# Mutating a minibinder against a nucleotidyltransferase substrate binding protein

Target, from Eubacteriales: MLQKIEHYISALAQLEQAVAIYQKSQQDALYRDGLIQRFEFTVELAWKSIKEYLEDQGSTTPIATPRAVLKEAFAAGVIQDAEEWNKIITARNITSHVYDEKTAEDVAAQICNDFLPLLKALGKFYCD

Starting binder, 64 residues: MILEVVKEYIGKSKRAAKKAERFLRRHEKRLGGKMSREEAIEVGKVLFEIFREIIEYDLEEENQ

The two are predicted to dock like this:
């Protein structure tokens, strides 16, 4: 298994646990912000592992940005929901800056309800 | 005390240290107020678990 893919699968497992912990904590802000940090790292590894995978499959296109990687991933059938993945990138960019409590709450809800299924689908793609 | 040890470990990566500082600042009241020993341990565990993986990844990238 390729190195970035191994890191992605590990980060995804930790993200899944962080979602469960956050929900059990009744949305405690400490665990919410921990969840957001795990999401940032998992998304970083999502596009880096996809880039590694595409290069291993013979891609020679220079791929310099997360959105460019995701565009090629969609064309190659690695991901199915390019528009939703763009929302994942937007949310990660928001969390990489200072954000208020409402933004943190909104992003945490999106991670749990909207983004985690897509991140899990990528993990499943690597494992079949 | 456990927070200090965790902070020193996190300092091995500049980006992890910066992210940890932002995280701690968001919880400044909880962390800077009178916190029980149990709360301090829990916060230290959360920080260590989150940033250990990031630090290990960053150190691997530096050694390639």
């Amino acid at each position: 298994m390729l190195q970035k893919i191994e890191h992605y699968i590990s980060a995804l497992a930790q993200l899944e646990q962080a979602v469960a912990i956050y929900q059990k904590s009744q949305q405690d802000a400490l665990y919410r912000d921990g969840l957001i940090q795990r999401f940032e790292f998992t998304v970083e590894l999502a596009w880096k592992s996809i880039k590694e995978y595409l290069e291993d499959q013979g891609s020679t296109t220079p791929i310099a940005t997360p959105r460019a990687v995701l565009k090629e991933a969609f064309a190659a059938g690695v991901i199915q929901d390019a528009e939703e993945w763009n929302k994942i990138i937007t949310a990660r960019n928001i969390t990489s800056h200072v954000y208020d409590e409402k933004t943190a709450e909104d992003v945490a809800a999106q991670i749990c309800n909207d983004f985690l299924p897509l991140l899990k689908a990528l993990g499943k793609f690597y494992c079949d | 005390m456990i927070l200090e040890v965790v902070k020193e470990y996190i300092g091995k990566s500049k980006r992890a240290a910066k992210k940890a500082e932002r995280f701690l600042r968001r919880h400044e009241k909880r962390l800077g107020g009178k916190m029980s020993r149990e709360e301090a341990i829990e916060v230290g565990k959360v920080l260590f678990e989150i940033f250990r993986e990031i630090i290990e990844y960053d150190l691997e990238e530096e050694n390639q």

The site is mostly helical. The target's Leu30, Tyr31 and Gly34 form a packing surface beside acidic Asp28, Asp33 and Glu101. Farther along the target lie Glu40, Phe41, Glu44 and Leu45, with Gln3, Lys4 and His7 nearby. The binder covers this stretch with its helices 2 and 3.

All structures and effects on binding here are computed, so they are plausible estimates and not measurements. Every mutation is in the binder, and each mutant is compared with the parent sequence, the best design up to that point.

## The two contact helices

Q: Binder Arg22 hydrogen-bonds to the backbone of target Ser96. What comes of changing arginine 22 to glutamate?

A: Predicted binding is unchanged, and the parent sequence stays. Glu22 has no lasting target contact, which suggests that the hydrogen bond contributes little.

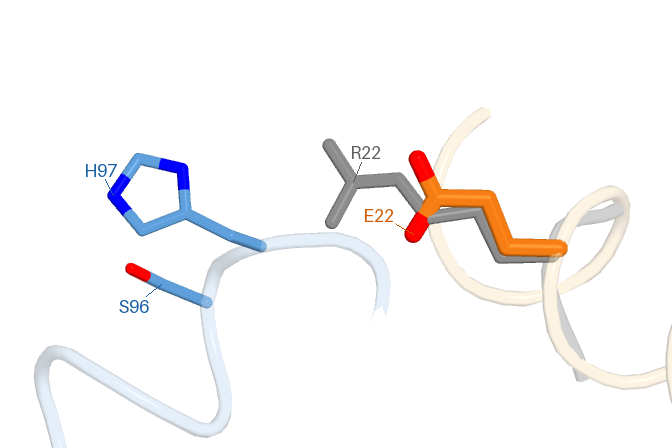
Arginine 22 (gray) to glutamate (orange), with target Ser96 and His97 (blue). In every panel, a dashed line is a polar contact in that particular model; the text goes by what most predictions agree on, which may be fewer bonds.

Q: Binder Arg15 forms a salt bridge with target Glu44. How does arginine 15 to histidine fare?

A: It ranks lower and is dropped. His15 only grazes Glu44. Being shorter and mostly uncharged, histidine may suit this acidic spot poorly.

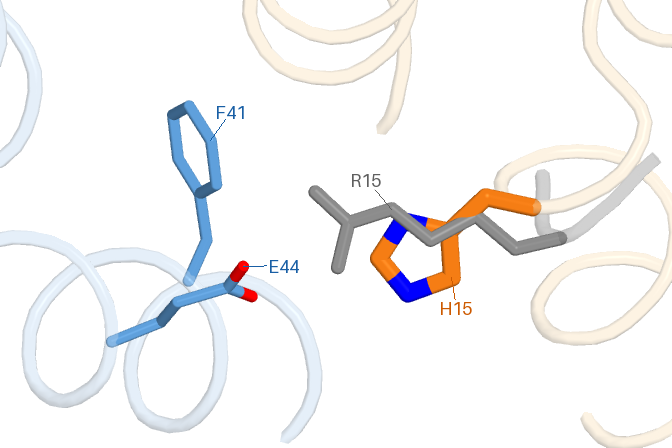
Arginine 15 to histidine, with target Phe41 and Glu44.

Q: Binder Val46 rests against target Tyr31. What does valine 46 to isoleucine do?

A: It is predicted to be harmless, but is not kept. Ile46 reaches target Leu30 as well, though the extra nonpolar contact apparently adds little.

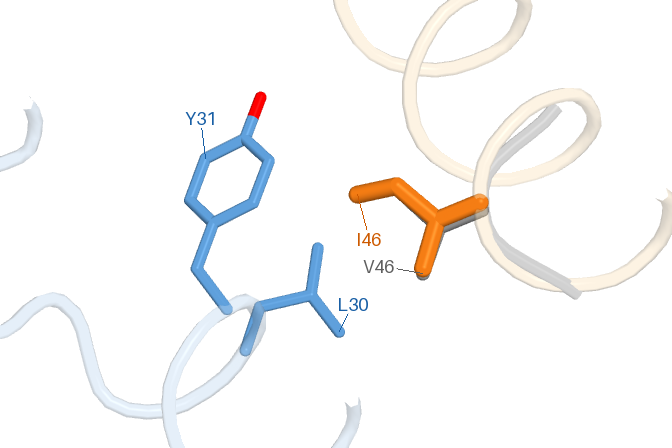
Valine 46 to isoleucine, with target Leu30 and Tyr31.

Q: What about combining glutamate 49 to tyrosine, isoleucine 50 to threonine, isoleucine 54 to phenylalanine and glutamine 64 to arginine? On the target, the old residues respectively make a backbone hydrogen bond to Arg38, touch Gly34, touch Phe41 and brush Gln3.

A: This mutant ranks higher and becomes the parent sequence. Tyr49 keeps the backbone bond, Thr50 adds target Gln37, Phe54 stays against Phe41, and Arg64 hydrogen-bonds to Gln3, though near positive target Lys4. Binder Tyr57 loses contact with Lys4. The added contacts may help, but no single mutation can take the credit.

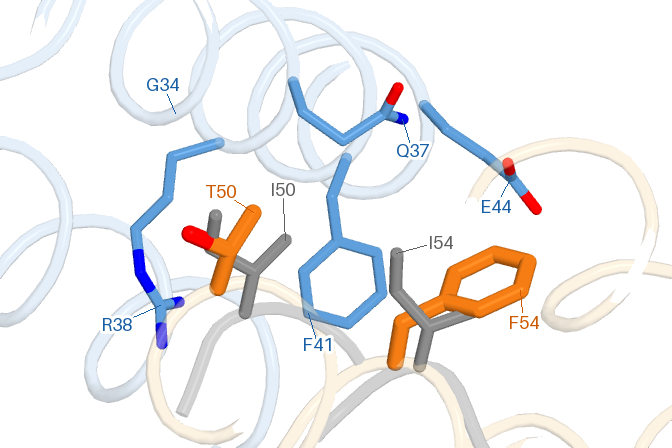
Isoleucine 50 to threonine and isoleucine 54 to phenylalanine, with target Gly34, Gln37, Arg38, Phe41 and Glu44.

Q: What follows from arginine 15 to lysine, histidine 27 to asparagine, phenylalanine 54 to methionine and arginine 64 to glutamate together? The old residues meet target Glu44, Leu30, Phe41 and Gln3, respectively.

A: The mutant ranks about level, so the parent sequence stands. Lys15 and Glu64 hold no stable contacts, and Asn27 only brushes target Leu30 and Asp33. Met54 still meets Phe41, while binder Tyr57 regains target Lys4. Gains may offset losses, or the Glu44 salt bridge may be dispensable here.

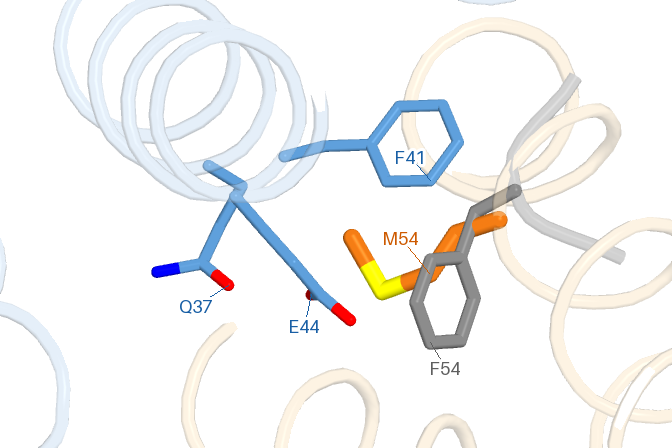
Phenylalanine 54 to methionine, with target Gln37, Phe41 and Glu44.

## The Leu30 patch and the middle of the site

Q: Binder Phe23 lies across target Leu30, Asp33 and Gly34. What is the effect of phenylalanine 23 to alanine?

A: Predicted binding is greatly reduced, and Phe23 stays. Ala23 loses those contacts and the binder shifts, with its Leu47 now meeting Leu30 and Asp33. The large ring probably fills the space over the glycine, which a methyl group cannot do.

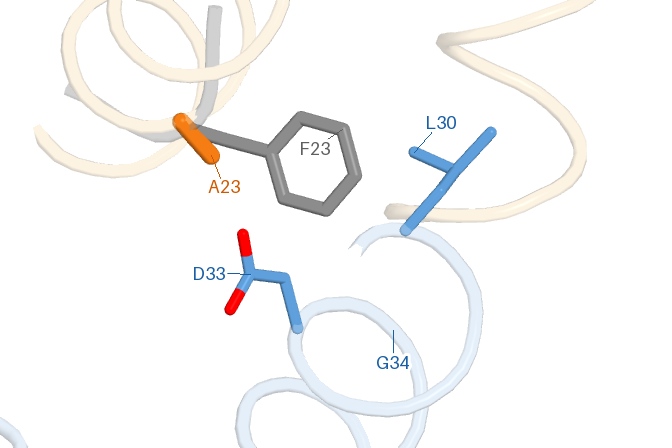
Phenylalanine 23 to alanine, with target Leu30, Asp33 and Gly34.

Q: Binder Arg15 and Lys19 pair with target Glu44 and Glu40, binder His27 touches target Leu30, and binder Tyr57 sits against target His7, Phe41 and Leu45. How do arginine 15 to asparagine, lysine 19 to serine, histidine 27 to phenylalanine and tyrosine 57 to threonine fare together?

A: They rank far worse and are discarded. The binder cannot be placed reliably, so its new contacts are unknown. Removing both positive charges and the tyrosine ring is a plausible cause, but the effects cannot be separated.

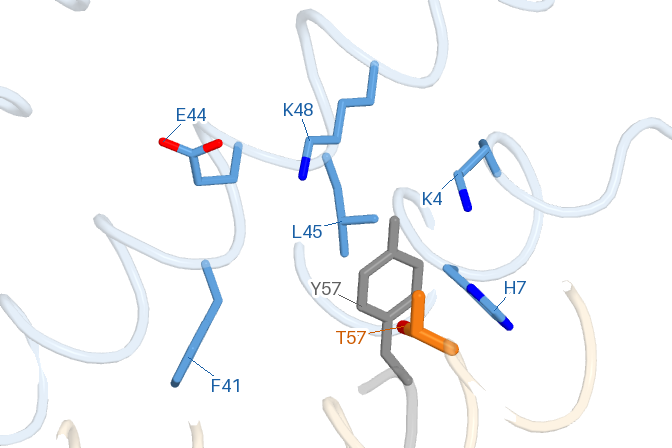
Tyrosine 57 to threonine, with target Lys4, His7, Phe41, Glu44, Leu45 and Lys48.

Q: Binder Val43 touches target Leu30. What happens with valine 43 to arginine?

A: The mutant is predicted to bind much more weakly and is dropped. Arg43 still touches Leu30, but distant binder contacts with target Ser10 and Gln3 disappear. A long, charged side chain may fit poorly beside the leucine, although the contacts do not fully explain the decline.

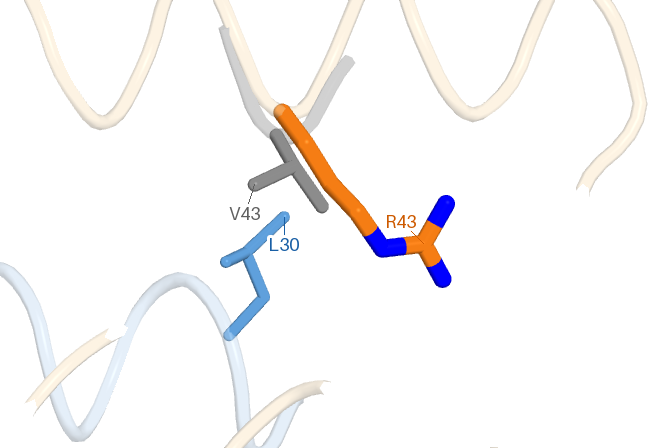
Valine 43 to arginine, with target Leu30.

Q: What about arginine 22 to methionine, replacing the residue that bonds to the backbone of target Ser96?

A: It ranks about the same and is not adopted. Met22 hardly reaches Ser96, and binder Glu60 loses its bond to target Gln3. As with glutamate, position 22 appears tolerant.

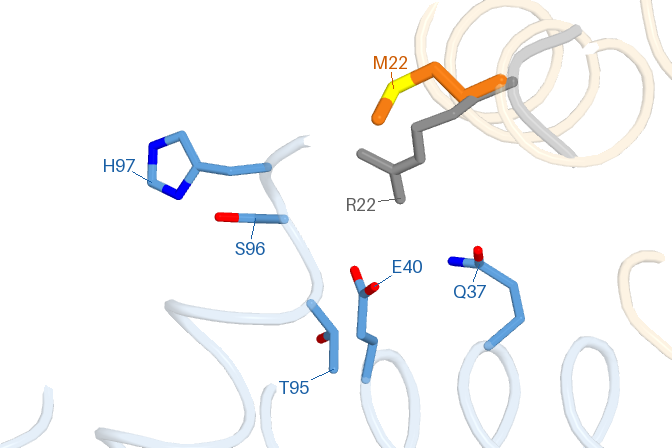
Arginine 22 to methionine, with target Gln37, Glu40, Thr95, Ser96 and His97.

Q: Binder Thr50 sits against target Gly34 and Gln37. How does threonine 50 to tryptophan turn out?

A: It is predicted to be very harmful, so Thr50 remains. Trp50 keeps Gln37 but loses Gly34, and binder Glu42 loses its hydrogen bond to target Tyr31 as nearby contacts rearrange. Tryptophan is probably too bulky where the helices approach closely.

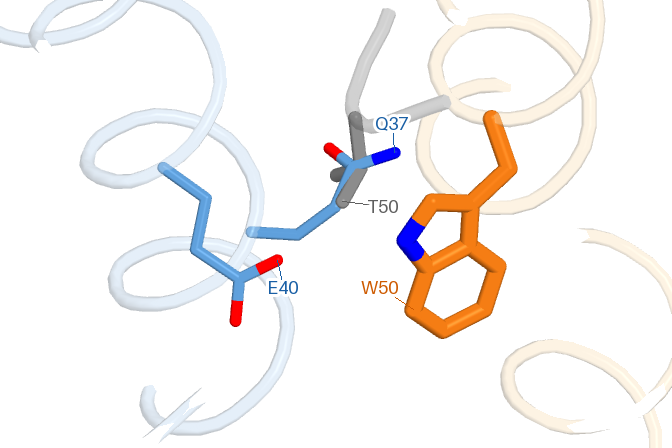
Threonine 50 to tryptophan, with target Gln37 and Glu40 and the old binder laid onto the new pose.

## The two ends of the interface

Q: Binder Glu60 hydrogen-bonds to target Gln3 and His7. What does glutamate 60 to glutamine change?

A: Predicted binding holds steady, and Glu60 is retained. Gln60 bonds only to His7, so neither the charge nor the Gln3 bond seems essential.

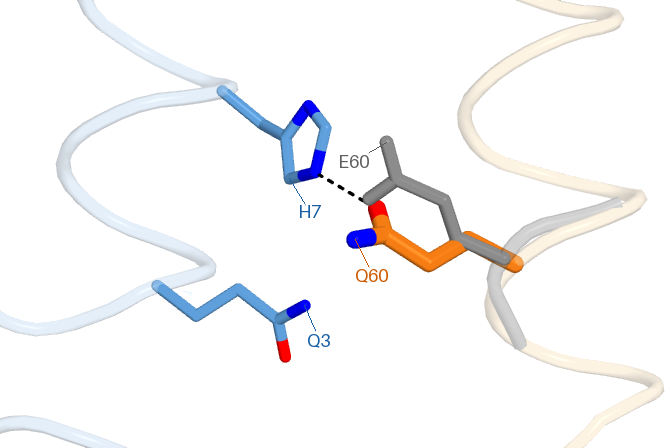
Glutamate 60 to glutamine, with target Gln3 and His7.

Q: Binder Phe54 leans on target Phe41. What results from phenylalanine 54 to glutamate?

A: Predicted binding is improved, making this the parent sequence. Glu54 still touches Phe41, despite lying near negative target Glu44. Binder Glu61 and Arg64 gain contacts with target Gln3, which may compensate, but the local chemistry does not explain the gain.

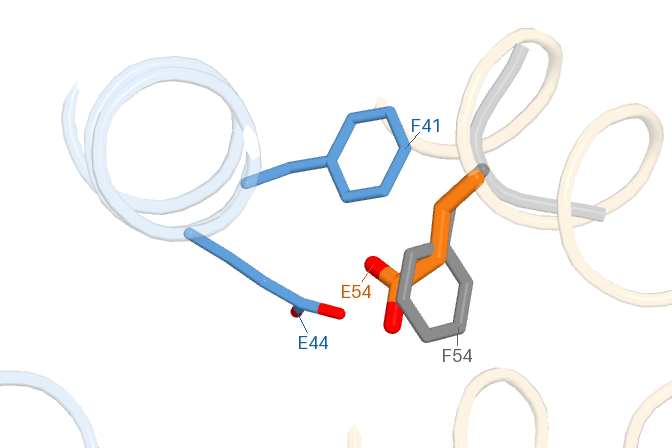
Phenylalanine 54 to glutamate, with target Phe41 and Glu44.

Q: What of arginine 30 to lysine, valine 43 to isoleucine, tyrosine 57 to lysine and glutamate 62 to aspartate combined? Arg30 pairs with target Asp33, Val43 touches target Leu30, Tyr57 meets target Lys4, His7, Phe41 and Leu45, and Glu62 has no regular target partner.

A: The mutant ranks far lower and is set aside. No dependable bound arrangement emerges. Trading a ring for a positive charge near Lys4 could be responsible, but so could the other mutations.

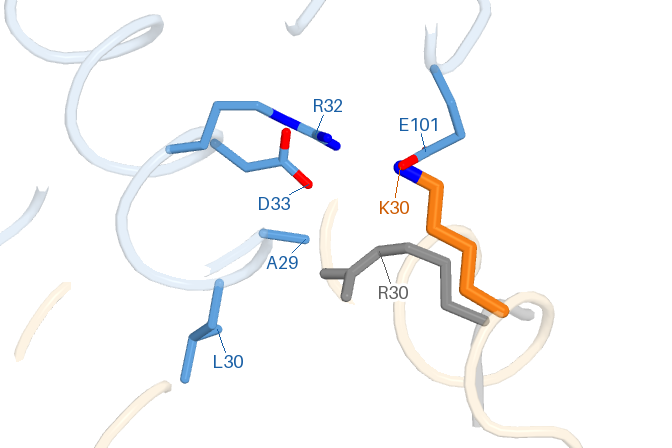
Arginine 30 to lysine, laid onto the earlier design's pose, with target Ala29, Leu30, Arg32, Asp33 and Glu101.

## Along binder helix 3

Q: Binder Glu42 touches and hydrogen-bonds to target Tyr31. Where does glutamate 42 to lysine rank?

A: It roughly ties with the parent sequence, which stays. Lys42 rests on target Leu30 and Tyr31 and forms a salt bridge with target Asp28, perhaps an even trade for the hydrogen bond.

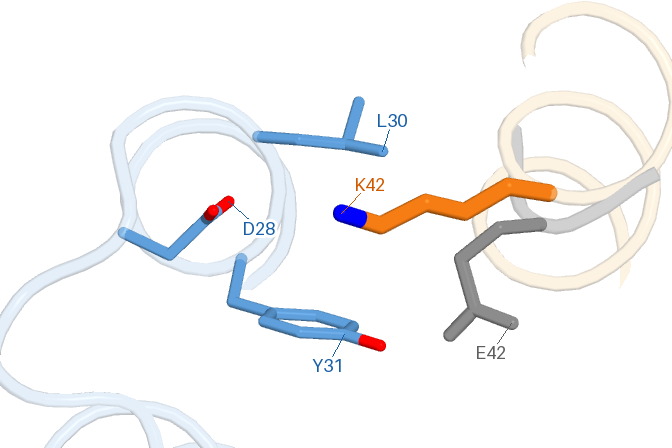
Glutamate 42 to lysine, with target Asp28, Leu30 and Tyr31.

Q: Binder Tyr57 nestles among target Lys4, His7, Phe41 and Leu45. What does tyrosine 57 to glutamate do?

A: Predicted binding falls sharply, and the mutation is dropped. Glu57 gains a salt bridge to Lys4 and a hydrogen bond to His7, but loses Leu45. Those polar bonds apparently cannot replace the ring's broad packing.

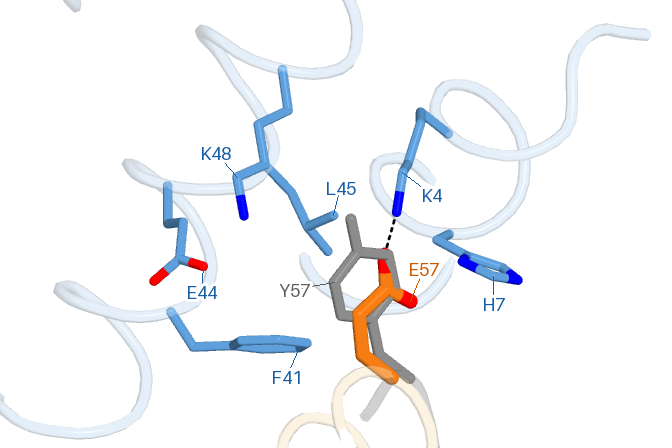
Tyrosine 57 to glutamate, with target Lys4, His7, Phe41, Glu44, Leu45 and Lys48.

Q: Binder Ala40 makes no persistent target contact. How does alanine 40 to leucine fare?

A: It is predicted to bind more tightly and becomes the parent sequence. Leu40 also stays off the target, but binder Arg26 and His27 gain contacts with target Asp33 while binder Arg30 loses its salt bridge there. The effect may be indirect, through packing within the binder.

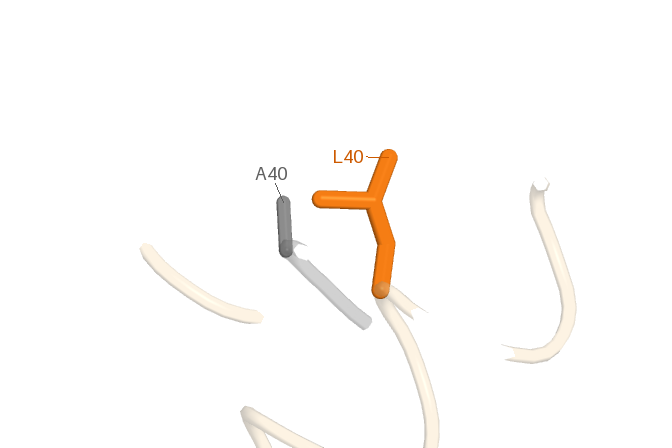
Alanine 40 to leucine, with no target residue near enough to draw.

Q: Binder Glu53 hydrogen-bonds to target Ser10 and also touches target Gln14 and Phe41. What comes of glutamate 53 to proline?

A: It ranks far worse and is not kept. Pro53 retains only Phe41. Proline lacks a backbone amide hydrogen, so it probably distorts the helix besides removing the polar contacts.

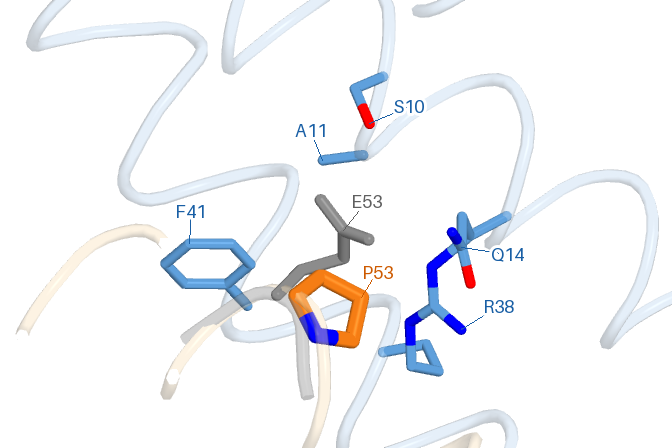
Glutamate 53 to proline, with target Ser10, Ala11, Gln14, Arg38 and Phe41.

## The whole interface

Best design: MILEVVKEYIGKSKRAAKKAERFLRRHEKRLGGKMSREELIEVGKVLFYTFREEIEYDLEEENR

It ranks far higher than the start and has a confidently predicted interface. It carries alanine 40 to leucine, glutamate 49 to tyrosine, isoleucine 50 to threonine, isoleucine 54 to glutamate and glutamine 64 to arginine.

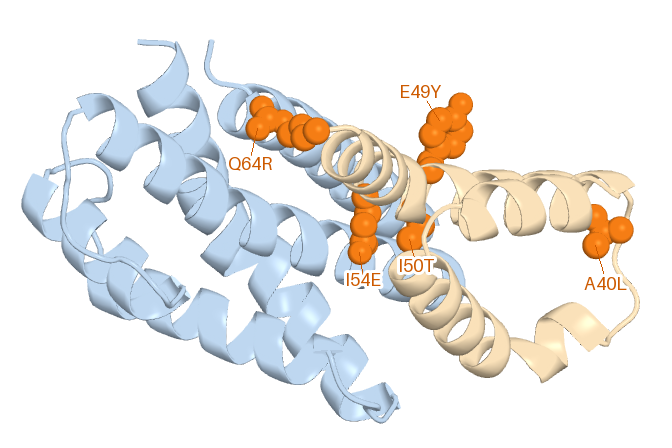
The final complex, with the target pale blue, the binder pale orange and side chains that differ from the start as orange spheres.

The predictions favor two aromatic anchors on the binder: Phe23 over target Leu30 and Asp33, and Tyr57 against target Lys4, His7, Phe41 and Leu45. They also favor compact side chains at binder positions 43 and 50, leucine at 40, and glutamate at 53 and 54. Binder Arg15, Lys19, Arg26 and Arg30 complement the target's acidic residues, though only Arg15 is tested alone. Binder positions 22, 42, 46 and 60 tolerate the substitutions tried.

The changes to avoid, by these predictions, are removing either aromatic ring and placing histidine at 15, arginine at 43, tryptophan at 50 or proline at 53.